# Designing a minibinder against Xylocopa phospholipase A2

The target is phospholipase A2 from Xylocopa.

Target sequence: MHALRSSVLALWLCLHVSVRAWMTYRSANGLDEYEPEDRIIFVGTKWCGNGNVAEGPEDLGSLKETDACCREHDMCPDLIEAGQSKHGLTNTASYTRLNCACDEKFYNCLKNSSETGSGAVRFTYFTLLGTMCYRNEHPLICVKKGWFSCSKYELDQSQPKRYQWFDVSSNFAFPRMLT

Starting binder sequence: DKDIEALKKLIEKTRDAKKKGDKKARHKDANAFQALAIYVYPNDPELREEVKALFQKFVEVIN

Folding the sequences together gives this model.
Amino acid sequence: MHALRSSVLALWLCLHVSVRAWMTYRSANGLDEYEPEDRIIFVGTKWCGNGNVAEGPEDLGSLKETDACCREHDMCPDLIEAGQSKHGLTNTASYTRLNCACDEKFYNCLKNSSETGSGAVRFTYFTLLGTMCYRNEHPLICVKKGWFSCSKYELDQSQPKRYQWFDVSSNFAFPRMLT
Amino acid sequence: DKDIEALKKLIEKTRDAKKKGDKKARHKDANAFQALAIYVYPNDPELREEVKALFQKFVEVIN
């Protein structure tokens, strides 16, 4: 049937599940008395998730390279919290959205790491979540029309820059305002 | 098809564990969801939009 696909899935999940089984074993045997209560953090990290469980700014999990990328990302100085407005933009997501400089740095930080977790975190944030970031940029203008929509966009440098949302899943290329 | 139903079930198990305050079950089921979604998305291109939509629901559940 699909035994070969199941074997690849089992191996991949086995590596991922083995870390989680260790955490579950520690908790079940009283080895981790003060688990983070409401946060879901990627296993092996303290900074990769909806917040952090670090005991201080120098505290990293066992996936040190991946976690350092997440730590820097969490310290982004220009962000819009869930439901809040800034720069004339409103963040309608249930989670924080960041200036694109922070997300670009995060992407490259994870891409440059050879740790097994970095690829999983990068894929989760930029592909599965596929959030938006914002930056101050010239608006896009259609320079080549297709049958029902624009087939090519370029920055209109004749107009002043303004804050706009960009898709992280398209490598920051397309503002959401043009659809 | 079986992977989509498994993802849906894991979202509901995570939601139920949150309601009960069962932190160990919530972490277990949430991590299982993430692992499966990461596997399914690249291996089943016809399911990508549905996996992505389920991930958005999952994010709503954990926040």

All structures and outcomes described here are computed by a structure prediction model rather than measured, so real binding may differ.

1. What happens when Ala30→Ser puts a hydroxyl group on the binder's second helix? Prediction: The substitution is computed to be unfavorable. Ala30 rests against the target's Ile40, whereas the serine version cannot be placed on the target with confidence. A small hydrophobic methyl group probably suits this isoleucine better than a polar group that needs a hydrogen-bond partner. The starting sequence remains the working design.

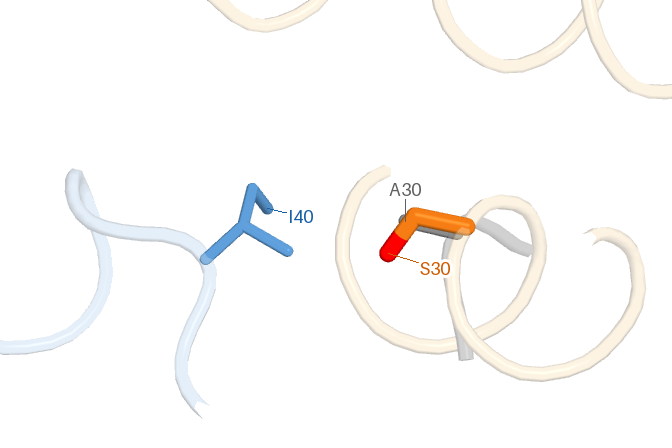
Ala30→Ser beside target Ile40, with the old side chain in gray, the new one in orange and the target in blue. Here and below, any dashes link polar atoms that lie close in one sampled model; some don't hold up in repeat predictions, and the text doesn't count them.

2. How does the binder fare with Leu36→Tyr in helix 2 and Ile62→Lys in helix 3? Prediction: Predicted binding is much weaker. Leu36 has no consistent partner on the target, but Ile62 lies against target Ile40 and hydrogen-bonds through its backbone to target Asn50. The new design has no reliable placement. Putting a charge at a hydrophobic contact is a plausible cause, although the tyrosine may also contribute. Neither substitution is kept.

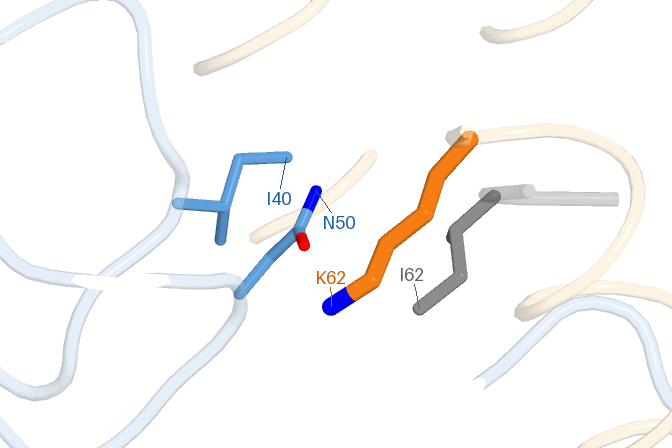
Ile62→Lys with target residues Ile40 and Asn50.

3. What follows from making helix 2 more hydrophobic with Arg26→Met and Gln34→Ile? Prediction: The modelled interface improves. Arg26 hydrogen-bonds to the backbone of target Glu37 and Asp38 and leans on Asp38 and Ile40; methionine retains only the Ile40 contact. Gln34 just grazes target Ile40, Phe42 and Thr124, while isoleucine settles against Phe42. Nonpolar packing seems to outweigh the lost hydrogen bonds, though neither substitution can be credited alone. Both enter the working design.

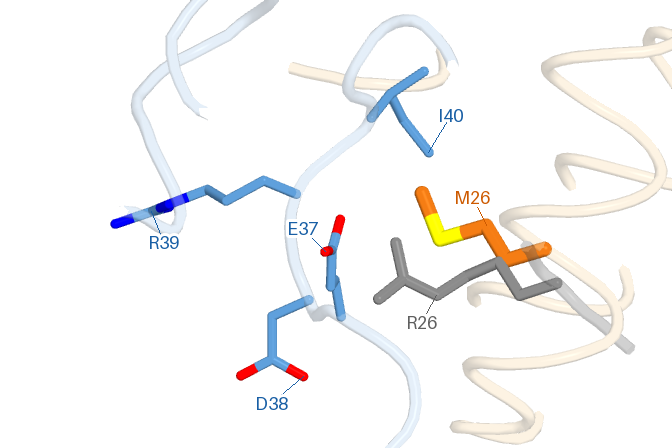
Arg26→Met with target residues Glu37, Asp38, Arg39 and Ile40.

4. Suppose helix 2 now takes Lys24→Glu, His27→Gln and Leu36→Phe: what is the result? Prediction: Predicted binding is about the same. In the working design, His27 only brushes the target stretch around Arg39 and Ile40, and glutamine adds a hydrogen bond to the backbone of target Ile41. Binder positions 24 and 36 make no lasting contact before or after. The new bond may be worth little, or the other substitutions may offset it. The working design stays as it is.

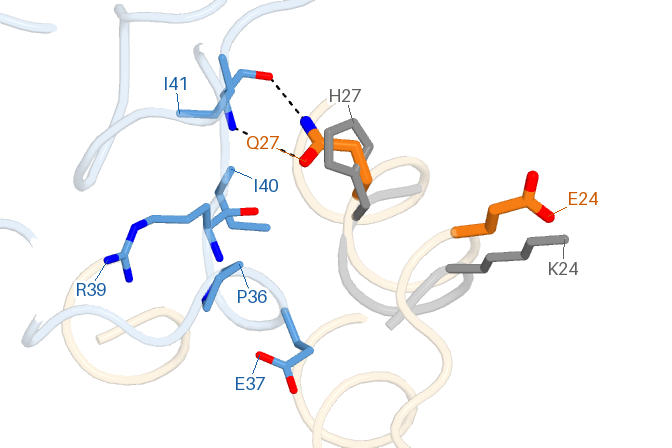
His27→Gln and Lys24→Glu with target residues Pro36, Glu37, Arg39, Ile40 and Ile41.

5. What if His27→Gln comes instead with Asn31→Thr in helix 2 and Gln56→His in helix 3? Prediction: This combination is computed to be favorable. Gln27 again bonds to the backbone of target Ile41, and here it also meets target Leu31 and Tyr34. Binder position 31 stays marginal, with threonine just reaching target Val43. His56 preserves the glutamine's hydrogen bond to the backbone of target Leu129 and adds packing against that residue. The gain cannot be assigned to any one substitution, and all three are carried forward.

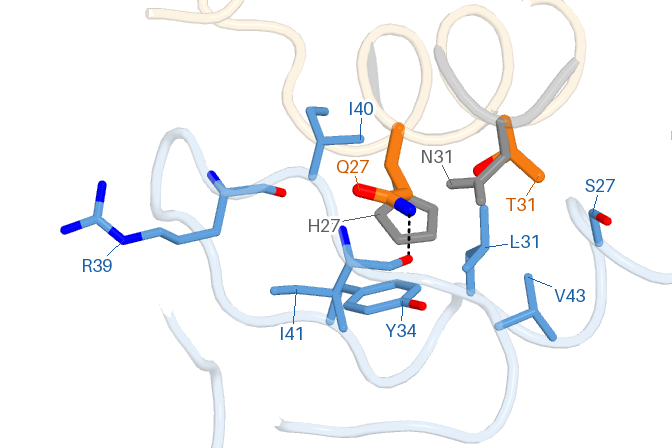
His27→Gln and Asn31→Thr with target residues including Leu31, Tyr34, Ile41 and Val43.

6. Where do Met26→Tyr and Asp29→Phe in helix 2, together with Glu49→Pro in helix 3, lead? Prediction: The modelled interface deteriorates sharply. Of the original residues, only Met26 has a regular target partner, Ile40, and the new design yields no trustworthy bound arrangement. Tyrosine may be too bulky for the methionine's place, and proline, lacking a backbone amide hydrogen, may disrupt helix 3. These effects cannot be separated from each other or from that of Phe29, and the design is dropped.

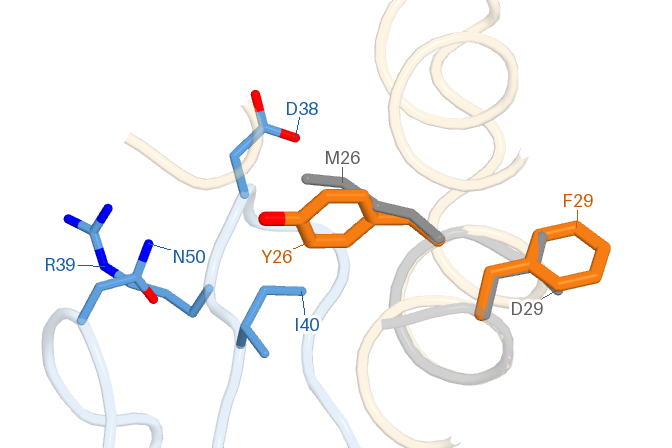
Met26→Tyr and Asp29→Phe with target residues Asp38, Arg39, Ile40 and Asn50.

7. What does Val40→Thr, at the end of the binder's second helix, do by itself? Prediction: Predicted binding is stronger. Neither valine nor threonine makes a steady contact with the target, so the contacts do not explain the gain. Threonine has nearly the same shape as valine but is more polar, which might suit this helix end next to the target-facing Tyr41. Thr40 joins the working design.

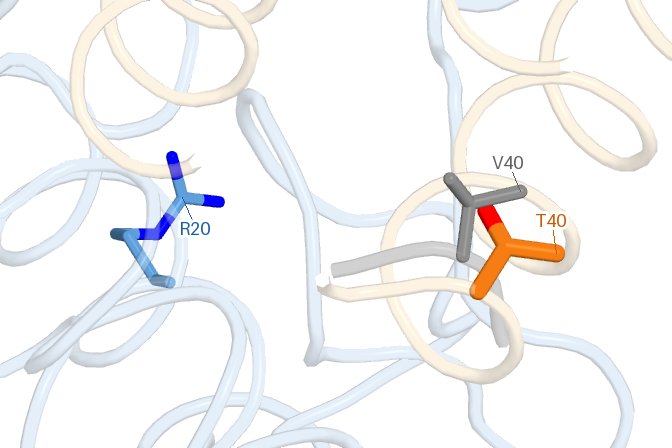
Val40→Thr with target residue Arg20.

8. How does the design respond when His56→Gln restores the original residue in helix 3? Prediction: The substitution is computed to be roughly neutral. Glutamine gives up the packing against target Leu129 but still hydrogen-bonds to its backbone, and binder Lys23 gains a salt bridge to target Asp38. The histidine's extra packing therefore looks dispensable, at least with that salt bridge present. The working design retains His56.

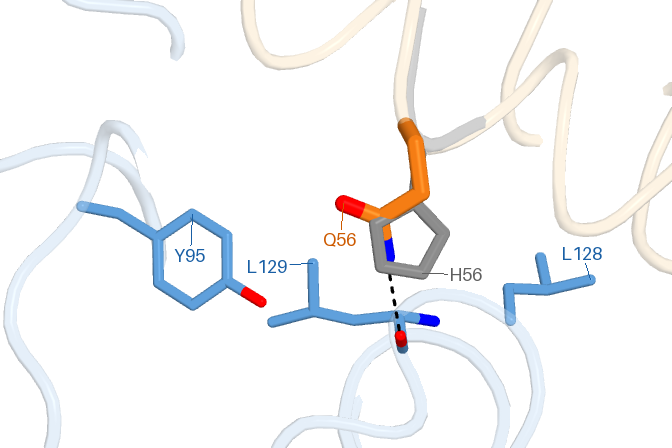
His56→Gln with target residues Tyr95, Leu128 and Leu129.

9. What comes of redistributing charge through Lys20→Ala in helix 1, Asn43→Asp in the loop after helix 2, and Glu49→Ala in helix 3? Prediction: There is little change in predicted binding. None of these positions engages the target consistently in either version, which may be why the substitutions are tolerated. Elsewhere, binder Asn63 picks up a hydrogen bond and packing with target Tyr34, with no net benefit. The substitutions are not adopted.

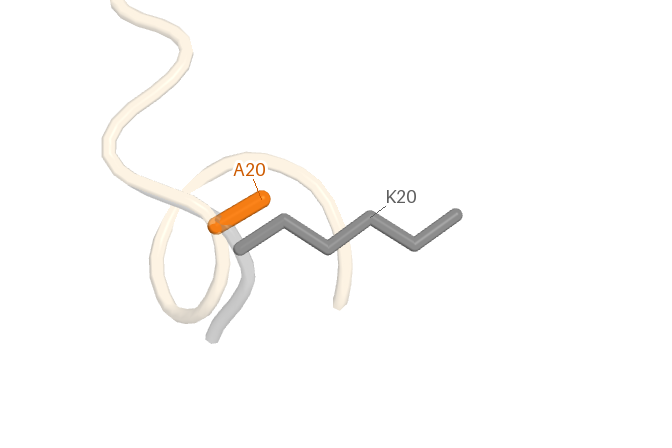
Lys20→Ala, with no target residue near enough to be drawn.

10. What is the effect of pairing Asp3→Tyr in helix 1 with Pro42→Gln in the loop after helix 2? Prediction: The pair is computed to be strongly unfavorable. Position 3 has no stable target contact either way, while Gln42 now lies against target Phe123 and binder Asn63 against target Ser94. These added contacts do not account for the loss. Proline restricts the backbone, so removing it may loosen the loop, although the tyrosine could share responsibility. Both are discarded.

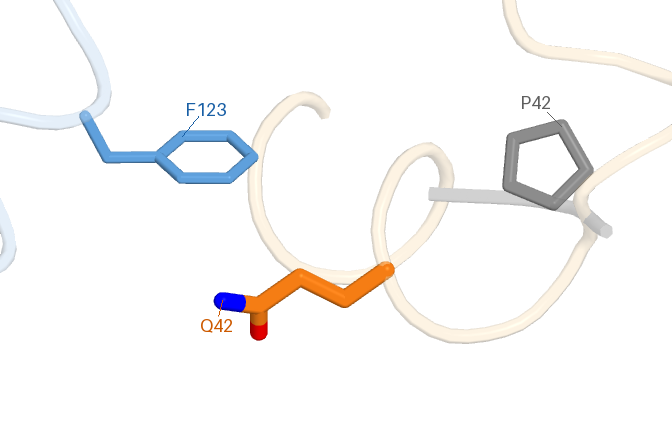
Pro42→Gln with target residue Phe123.

11. And if Pro42→Gln is combined with Glu12→Lys in helix 1 and Ala30→Ser in helix 2? Prediction: Predicted binding is again far weaker. Gln42 reaches target Phe123, Ser30 maintains the alanine's contact with target Ile40, and position 12 stays out of the interface. Binder Asn63 loses its hydrogen bond to target Asn50. Both Ser30 and Gln42 appear in earlier unfavorable designs, so either or both may contribute here. The working design is unchanged.

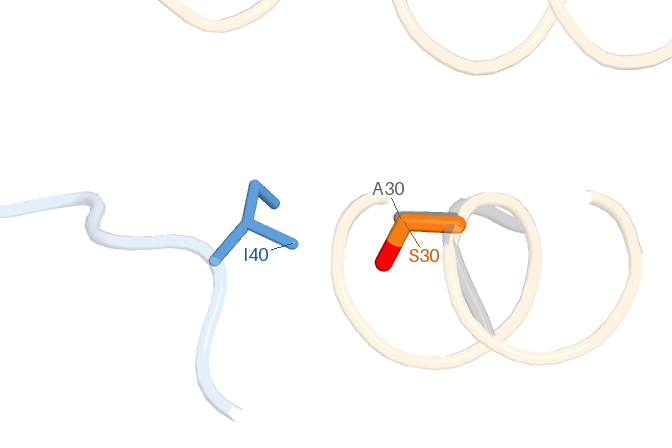
Ala30→Ser with target residue Ile40.

12. How does Ala30→Ser perform alongside two helix 1 substitutions, Asp3→Tyr and Lys9→Ala? Prediction: The modelled interface deteriorates. Neither helix 1 position holds a contact with the target, and Ser30 still sits against target Ile40. Serine is also unfavorable alone in design 1, which suggests that it fits the space but has less suitable chemistry than alanine. An effect from helix 1 cannot be excluded, and none of the three is retained.

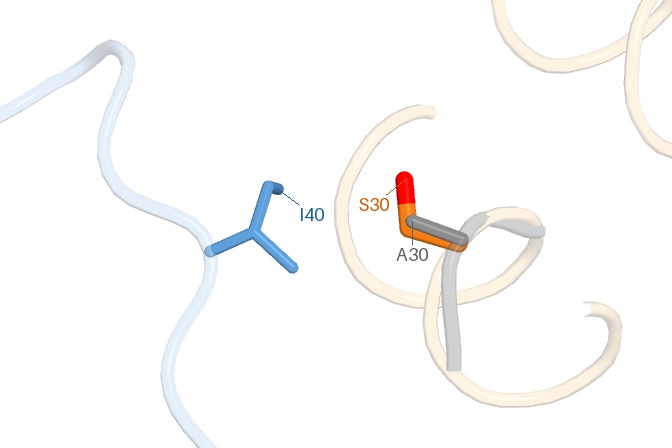
Ala30→Ser shown next to the target's Ile40.

13. What happens when Phe55→Ala trims an aromatic side chain in helix 3 to a methyl group? Prediction: This is computed to be highly unfavorable. Phe55 nestles against target Thr124, Leu128 and Leu129, whereas alanine scarcely reaches Leu128. The binder shifts, separating its Ala30 from target Ile40 and its Ile34 from target Phe42, and breaking the backbone hydrogen bond from Ile62 to target Asn50. The ring appears to be an anchor that keeps the rest of the interface aligned. Phe55 stays.

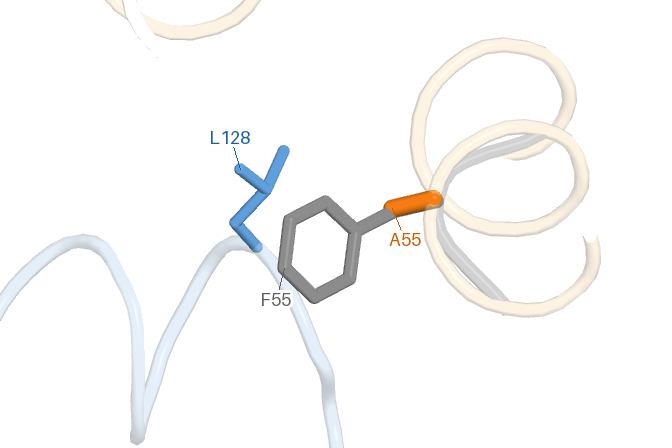
Phe55→Ala with target residue Leu128.

14. What does the loop substitution Pro42→Gln do with nothing else changed? Prediction: Predicted binding is weaker. Glutamine once more meets target Phe123, where proline has no regular contact, and the binder moves on the target. This isolates a cost for the substitution, though a smaller one than designs 10 and 11 incur. Proline probably helps by shaping the loop that presents binder Tyr41, so a residue can matter without gripping the target itself. The working design keeps Pro42.

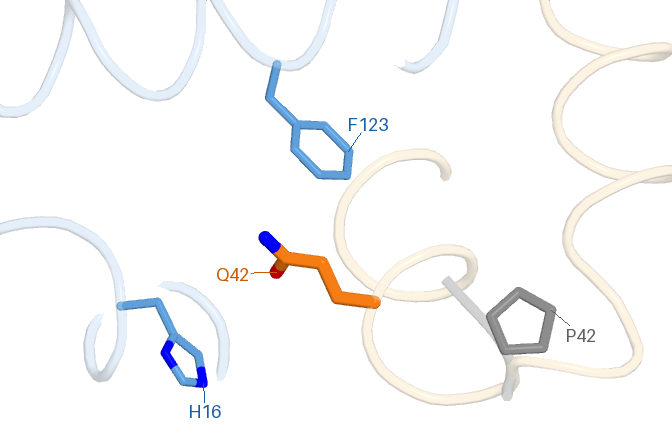
Pro42→Gln with target residues His16 and Phe123.

15. What results from placing an imidazole ring in helix 2 with Ile34→His? Prediction: The modelled interface deteriorates severely. Isoleucine presses against target Phe42, but with histidine the model finds no dependable way to seat the binder. The flat, polar ring is probably a poor replacement for a branched hydrocarbon here. That reading agrees with design 3, where the polar Gln34 makes only glancing contact before isoleucine replaces it. Ile34 is retained.

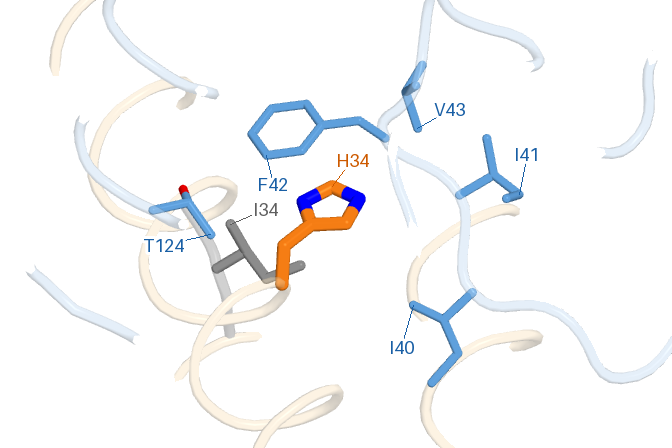
Ile34→His with target residues Ile40, Ile41, Phe42, Val43 and Thr124.

16. How does His56→Val in helix 3 compare with the working design? Prediction: Predicted binding is much weaker. Histidine both packs against target Leu129 and hydrogen-bonds to its backbone; valine only skims that residue, and the binder changes position. Since glutamine does about as well as histidine, the likely requirement is a side chain long and polar enough to make that bond. Valine's lower preference for helices may add to the cost. His56 remains in place.

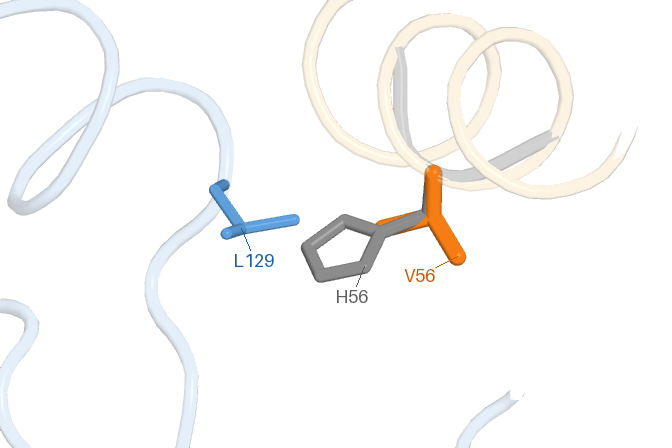
His56→Val with target residue Leu129.

17. What does Tyr41→Leu, exchanging an aromatic side chain for an aliphatic one, do in the loop after helix 2? Prediction: The substitution is computed to be very unfavorable. Tyr41 spans target Phe123, Thr127 and Leu128, while leucine finds no consistent partner. The binder repositions, and a new contact between its Lys52 and target Thr127 does not compensate. Hydrophobicity alone seems insufficient without the ring's reach and broad face. The substitution is not kept.

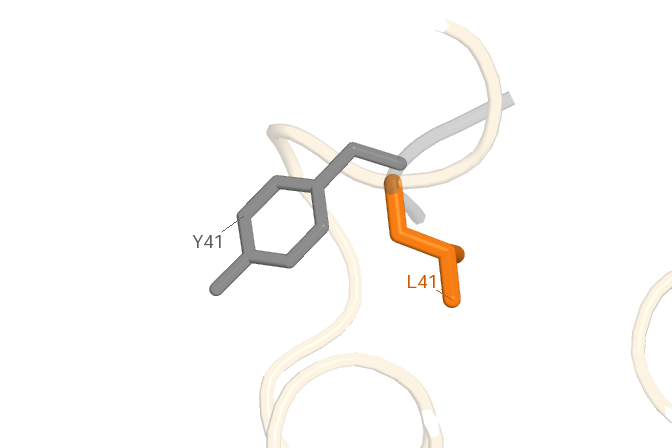
Tyr41→Leu, with no target residue near enough to be drawn.

The best design overall is design 7, whose predicted binding is far stronger than that of the starting sequence and whose interface is modelled with confidence. It carries Arg26→Met, His27→Gln, Asn31→Thr, Gln34→Ile, Val40→Thr and Gln56→His.

Final binder sequence: DKDIEALKKLIEKTRDAKKKGDKKAMQKDATAFIALAIYTYPNDPELREEVKALFHKFVEVIN

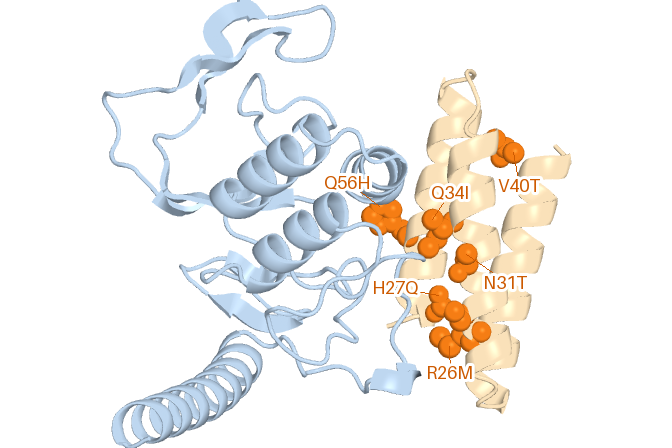
The whole final complex, with the target in pale blue, the binder in pale orange and the side chains that differ from the start as orange spheres.

The predictions favor a binder that covers two largely hydrophobic areas of this target. At the target loop bearing Ile40 and Phe42, they favor nonpolar side chains: binder Met26, a small Ala30 and Ile62 gather around Ile40, and Ile34 meets Phe42. Along the target helix from Ala120 to Leu129, they favor aromatic rings at binder Tyr41 and Phe55. Binder Ile38 extends that surface to target Ala120 and Phe123, and Val59 adds a contact with target Tyr95.

Hydrogen bonds complete the modelled interface. Binder position 56 does best with histidine or glutamine bonding to the backbone of target Leu129. Binder Gln27 bonds to the backbone of target Ile41, the Ile62 backbone to target Asn50, and Asn63 to both Asn50 and the backbone of target Ser94, though the separate value of these bonds is untested. Binder Thr40 and Pro42 are also preferred, despite making no steady contact.

The predictions argue against serine at binder position 30, histidine at 34, valine at 56, glutamine at 42, and removing the ring at 41 or 55. Lysine at 62, tyrosine at 26 and proline within helix 3 are suspect too, but appear only in combinations. Throughout, an added contact is no guarantee of stronger predicted binding, especially when it comes with a shift in how the binder sits.